User: What surface does this minibinder cover on its target, a DUF6894 domain-containing protein from Methylobacterium?

Target: MPRYFFDVHDGVDAIDDAGQDLPDLPAAEAEAVRIAGNFATRPAMLGAEGGALVVVVRNAPDCVALKVRLVFNIDKPWKRQRVPVASTA

Starting binder: SNSSKFSGKDYVENAIELLMKVFKADNEEELEKKIANKVKNMSDKEIKELAKKYSKQAILNLGITDKKEKERDYRDFFYIFLFLFKKIKAAQ

Here is the predicted structure of the unmutated complex.
Amino acid sequence: MPRYFFDVHDGVDAIDDAGQDLPDLPAAEAEAVRIAGNFATRPAMLGAEGGALVVVVRNAPDCVALKVRLVFNIDKPWKRQRVPVASTA
Amino acid sequence: SNSSKFSGKDYVENAIELLMKVFKADNEEELEKKIANKVKNMSDKEIKELAKKYSKQAILNLGITDKKEKERDYRDFFYIFLFLFKKIKAAQ
Repeated sequence: MPRYFFDVHDGVDAIDDAGQDLPDLPAAEAEAVRIAGNFATRPAMLGAEGGALVVVVRNAPDCVALKVRLVFNIDKPWKRQRVPVASTA
Repeated sequence: SNSSKFSGKDYVENAIELLMKVFKADNEEELEKKIANKVKNMSDKEIKELAKKYSKQAILNLGITDKKEKERDYRDFFYIFLFLFKKIKAAQ
């Protein structure tokens, strides 16, 4: 089973030196999304109006297999009346 | 007999709950101030050690015993504590 390493970056390096055996790259992607998603359950502690972080998945010491970038925004409609609606991208 | 409950996949919520108990804070604003006072003079290395300490405590408090799950949950808690402490220090 391939071994994957999950580093979390947001100005501080949280380097995974233990790694985790997972069957394939889709499983590693799902794990990286799960790790990033942990930060979305209480966004106020991570940033009053939102935040961003990157989970870097490595399949070797210097080999990045993929990255998961979590970007979230906290929109509080009761604080805003109306804003021009931009076209969806 | 305990009132704490790990809700499965809510690592951040459990981390905050632990910190509320440790710092004797009743809300997130009070907690943030107490953490800031603790970490404002800490180096990045000291903050990492603090995050390791609370990660171990979280594992113990939640009664996580499976070796593979313990290693994963420890890693997840470590990232969360480290990130929280870093963000709070940077906001000073």

Reply: It covers a strand bearing the target's F6 and V8, the acidic loop that follows, and a helical stretch from E31 to L46. The binder's fourth helix supplies most contacts. Every structure and binding effect here comes from computation, not measurement.

User: The binder's L84 rests against the target's M45. What does L84Y do?

Reply: Predicted binding is essentially unchanged, so the starting design remains the parent, the best design so far and the base for each step. Tyrosine also meets M45, and its extra bulk apparently adds little.

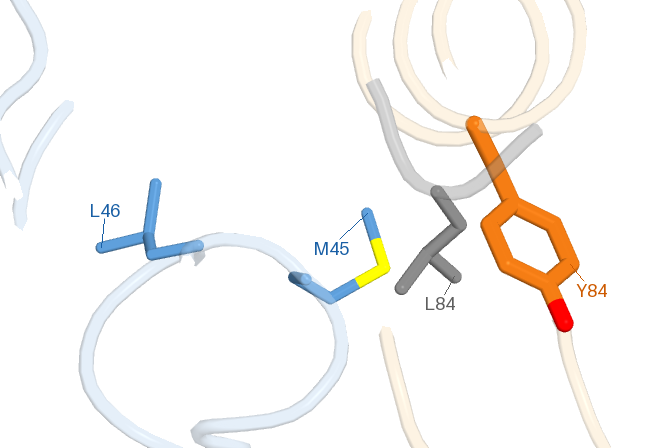
L84Y beside target M45 and L46, with the old side chain gray, the new one orange and target residues blue. Dashes in these pictures mark polar contacts in a single prediction; a bond that most other predictions lack is treated as absent in the text.

User: And F83I? That phenylalanine touches the target's D10, F39 and L46.

Reply: Predicted affinity rises sharply, and this becomes the parent. Isoleucine keeps the target's F39 and lies against its V8, V12 and A14. A compact, branched side chain probably fits this hydrophobic patch better than a ring.

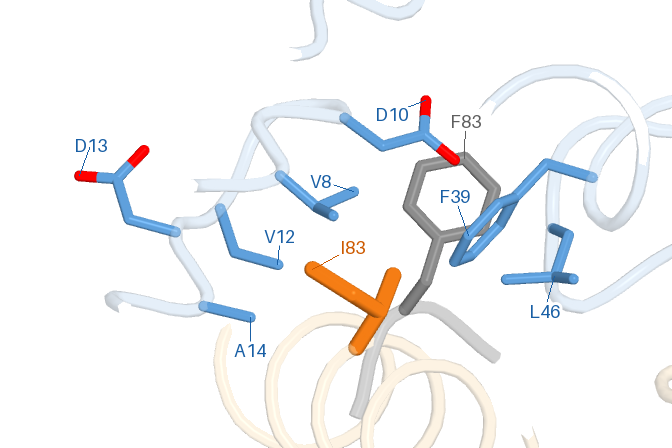
F83I among target V8, V12, A14 and F39.

User: Binder Y79 hydrogen-bonds to the backbone of target F6 and contacts V8, A14, I35 and F39. What about Y79N?

Reply: The modelled interface improves, and N79 is carried forward. Asparagine only grazes the target's V8, A14 and F39, so the contacts don't explain the gain. Possibly a smaller residue lets the helix settle more comfortably.

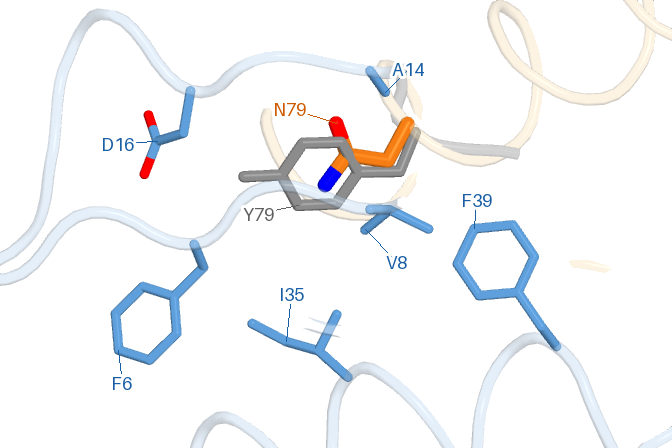
Y79N near target F6, V8, I35 and F39.

User: How does K48A/N79D/K87R fare? Besides those light N79 contacts, binder K48 pairs with target D17, while K87 bonds to target D10 and touches L46.

Reply: It is strongly disfavored by the calculation, and no reliable pose emerges. Removing a positive charge and adding a negative one may be costly near an acidic loop, but no single substitution can be blamed.

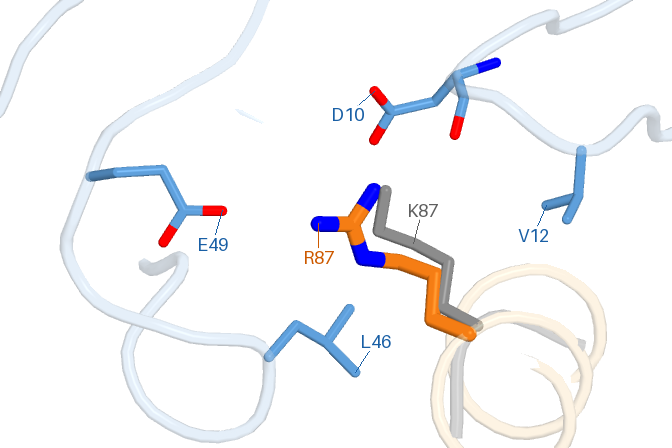
K87R near target D10 and L46, with the variant laid onto the earlier design's pose.

User: Binder L82 leans on the target's A14. What happens with L82A?

Reply: Computed binding goes down steeply. Alanine holds no lasting contact with the target, suggesting that leucine's length is needed to cover this small hydrophobic spot.

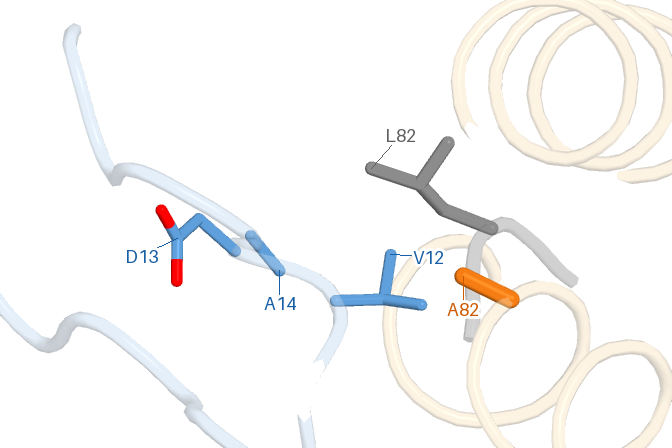
L82A opposite target V12, D13 and A14.

User: Consider Y11Q/E32Y/R75Y. Binder Y11 touches target N38, and E32 touches M45. R75 forms salt bridges with target D16 and E31 and a hydrogen bond to Q20, though it sits near the positive R34.

Reply: Predicted binding is greatly reduced. Q11 still meets the target's N38, Y32 meets its A44, and Y75 trades the polar links for contact with its A18. These contacts don't reveal which substitution is responsible.

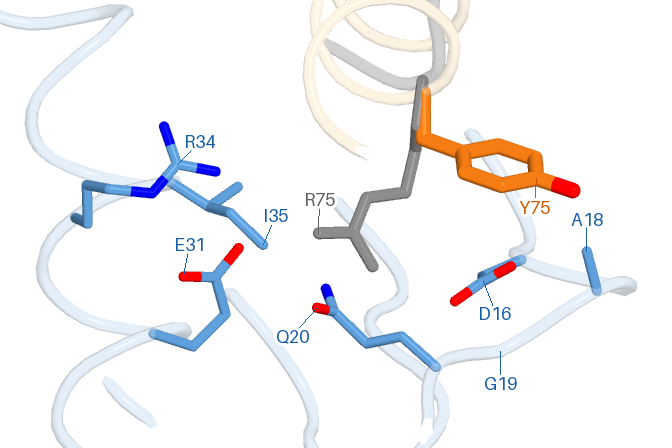
R75Y near target D16, A18, Q20 and E31.

User: Binder D76 makes a salt bridge with the target's R34. What does D76T give?

Reply: The modelled interface deteriorates badly. Threonine merely brushes the target's R34 and N38. The lost charge pair is a likely cause, and threonine's branching may also suit the helix poorly.

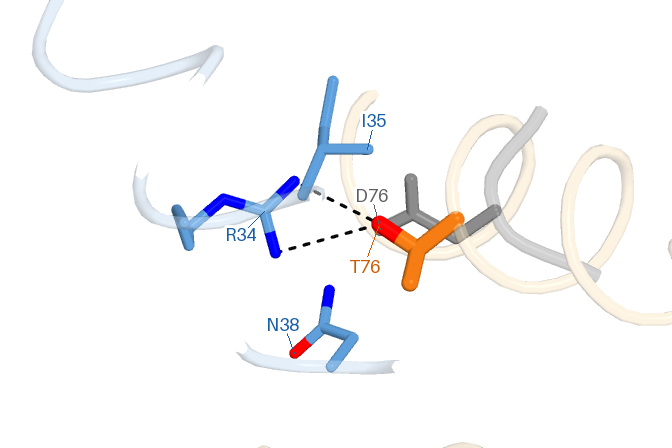
D76T facing target R34 and N38.

User: What about R75N alone, at the arginine linked to target D16, Q20 and E31?

Reply: Computed binding holds about level, and the parent stays. Asparagine makes no persistent target contact, so arginine's links seem to bring little net benefit, perhaps offset by repulsion from the target's R34.

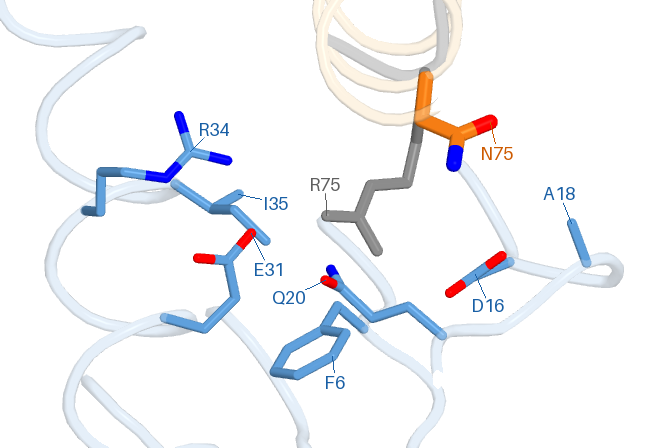
R75N near target D16, Q20, E31 and R34.

User: And Y11P/R75I/L84M? Along with that arginine, it replaces the tyrosine on target N38 and the leucine now on M45 and L46.

Reply: Predicted affinity hardly moves, so none is kept. P11 retains the target's N38, I75 lies against its F6, D16, G19 and Q20, and M84 just skims its M45. Gains and losses could be cancelling.

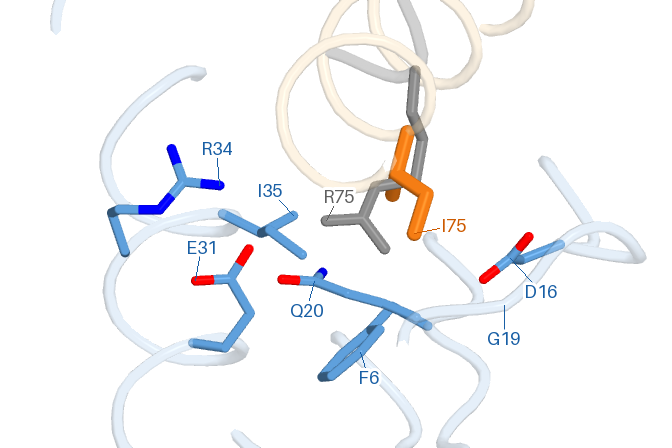
R75I alongside target F6, D16, G19 and Q20.

User: Back at the binder's salt bridge to target R34, how does D76N do?

Reply: Predicted binding is reduced, though less than with threonine. Asparagine hydrogen-bonds to the target's E31 and N38 but forms no salt bridge. It has nearly aspartate's shape, which suggests that the charge itself matters.

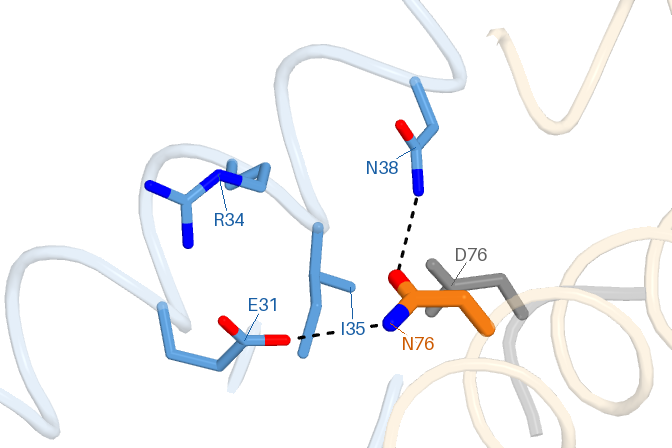
D76N among target E31, R34 and N38.

User: What comes of D10N/Y11P/L82A? The binder's D10 grazes target T41, its Y11 meets N38, and its L82 covers A14.

Reply: Predicted affinity falls a long way. N10 gains a hydrogen bond to the target's T41 and P11 keeps its N38, but A82 scarcely reaches its A14. L82A causes a large drop alone, so it could account for this one.

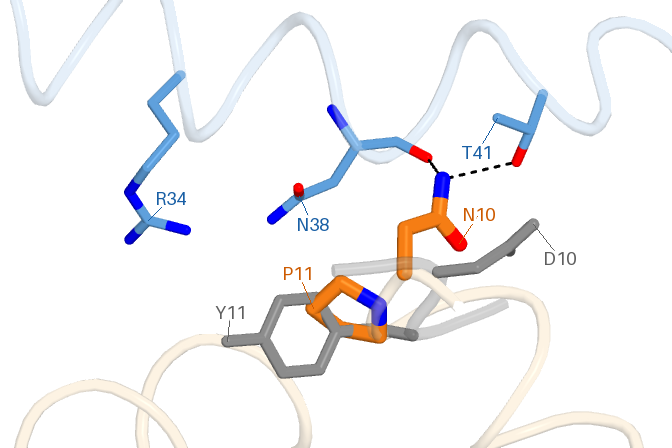
D10N and Y11P near target R34, N38 and T41.

User: In the binder's second helix, L31 touches target M45. What about L31V?

Reply: The calculation shows no real preference, and leucine stays. Valine has only a glancing contact with M45, so close packing from this position appears dispensable.

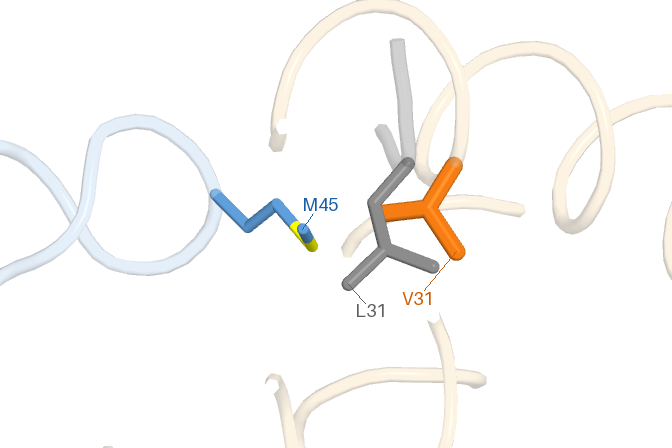
L31V next to target M45.

User: Binder I88 also rests on target M45. And I88L?

Reply: The modelled interface is about as good as before, and the parent stands. Leucine keeps that contact, as might be expected from a hydrophobic side chain of equal size.

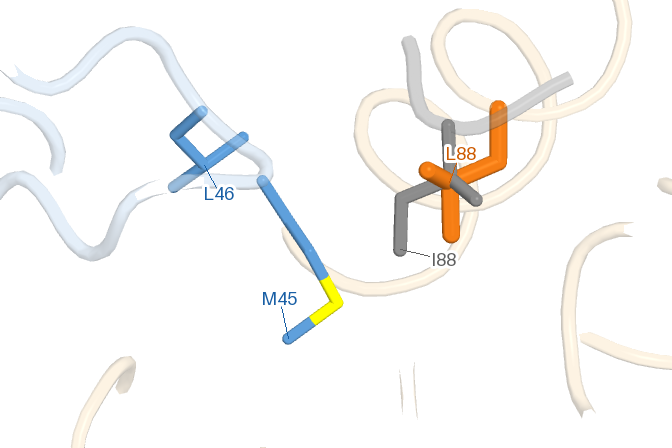
I88L beside target M45 and L46.

User: Binder K86 lies along the target's V12 and hydrogen-bonds to the backbone of its D13. What does K86D do?

Reply: Computed binding goes down. Aspartate still touches the target's V12 but cannot donate that hydrogen bond, and its negative charge is probably unwelcome beside the acidic loop.

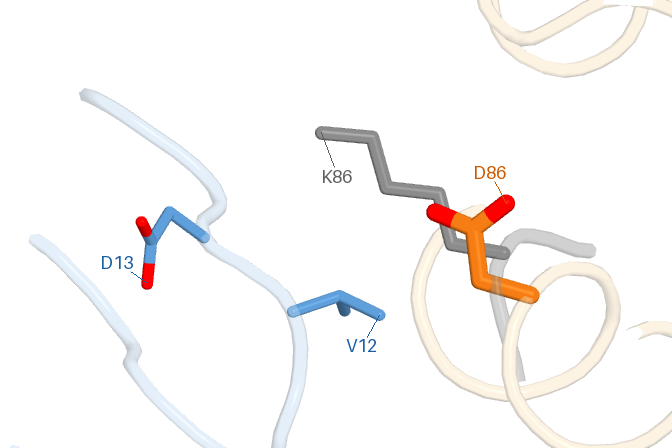
K86D against target V12 and D13.

User: How about I88P, replacing the isoleucine on target M45?

Reply: The calculation disfavors it heavily. Proline loses steady contact with the target. It also lacks the backbone hydrogen that helices rely on, so it may distort the end of the main binding helix.

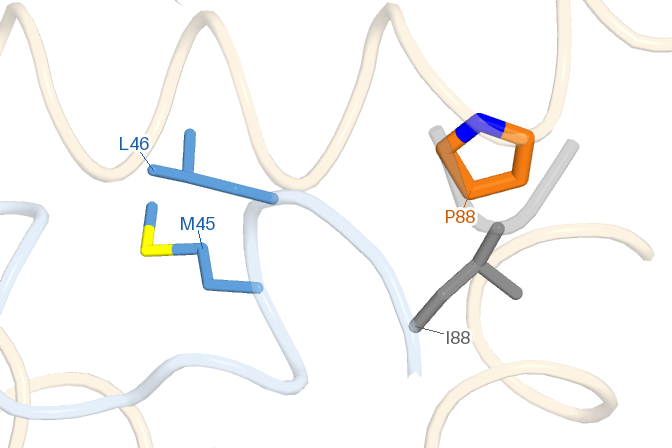
I88P near target M45 and L46.

User: And L31Y, at the second-helix leucine touching target M45?

Reply: Predicted affinity falls. Tyrosine finds no stable target contact, and binder L84 loses the target's L46. Since valine is tolerated with little contact, the ring's bulk is the likelier problem.

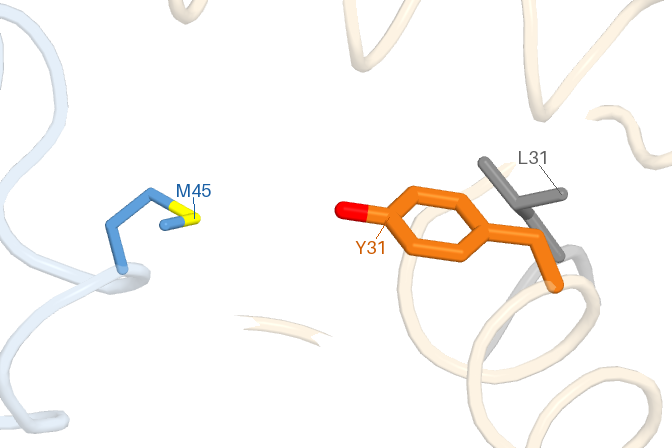
L31Y near target M45.

User: What about Y11P/R75N/F81I? Binder Y11 meets target N38, R75 links to D16, Q20 and E31, and F81 has no regular target contact.

Reply: Predicted binding is improved, and all three enter the parent. P11 keeps the target's N38, N75 hydrogen-bonds to its D16, and I81 stays off the target. Elsewhere, binder E28 pairs with target R42, K52 pairs with D17, and K48 bonds to the I15 backbone. R75N alone is neutral and the other two are never isolated, so the credit belongs to the combination.

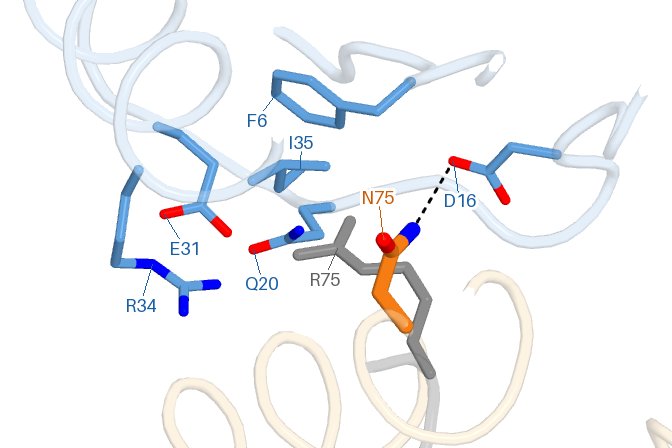
R75N near target D16, Q20, E31 and R34.

User: Binder E71 forms a salt bridge with target R3, touches Q20, and bonds to the backbone of D21, close to that residue's negative charge. What does E71D change?

Reply: Computed binding stays much the same, so glutamate remains. Aspartate keeps only the bridge to the target's R3, hinting that the other contacts add little overall.

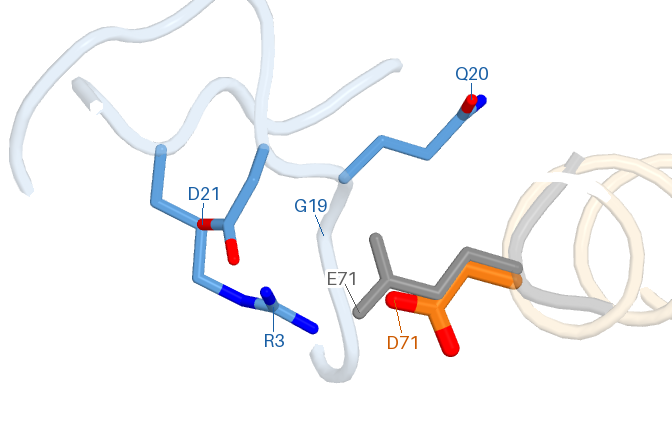
E71D near target R3, Q20 and D21.

User: And E71W, at that same partner of target R3?

Reply: The modelled interface deteriorates. Tryptophan gives up the salt bridge and only brushes the target's A18 and G19. Together with the aspartate result, this points to a preference for negative charge, though bulk may contribute.

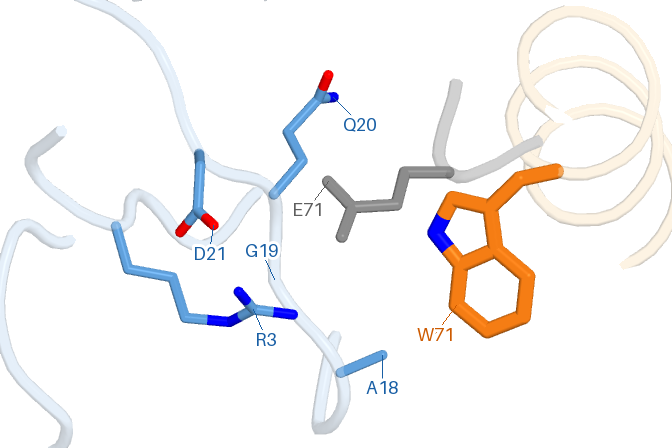
E71W near target R3, A18 and G19.

User: Which design is best overall?

Reply: The one carrying Y11P/R75N/Y79N/F81I/F83I. Its predicted binding is far better than the starting design's, and its interface is modelled with confidence.

Final binder: SNSSKFSGKDPVENAIELLMKVFKADNEEELEKKIANKVKNMSDKEIKELAKKYSKQAILNLGITDKKEKERDYNDFFNIILILFKKIKAAQ

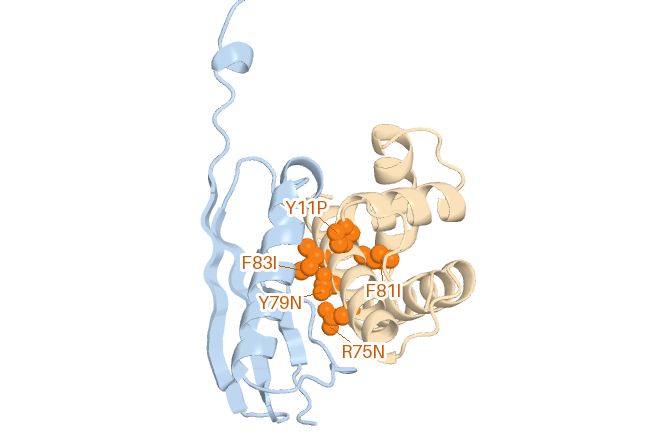
The whole final complex, with the target pale blue, the binder pale orange and side chains that differ from the start as orange spheres.

User: So what does this target want from a binder?

Reply: The predictions favor a helix with well-fitted hydrophobic side chains: isoleucine at binder position 83 against the target's V8, V12, A14 and F39, and leucine at 82 over its A14. At binder position 79, asparagine is preferred to tyrosine.

Around this core they favor complementary polar residues: binder D76 for target R34, an acid at 71 for target R3, and K86 along the acidic loop. Binder positions 75 and 84 are more forgiving, while 31 and 88 accept similar aliphatic residues.

The calculations argue against shortening binder L82 to alanine, neutralizing D76, or placing an acid at 86, proline at 88, or a bulky ring at 31, 71 or 83.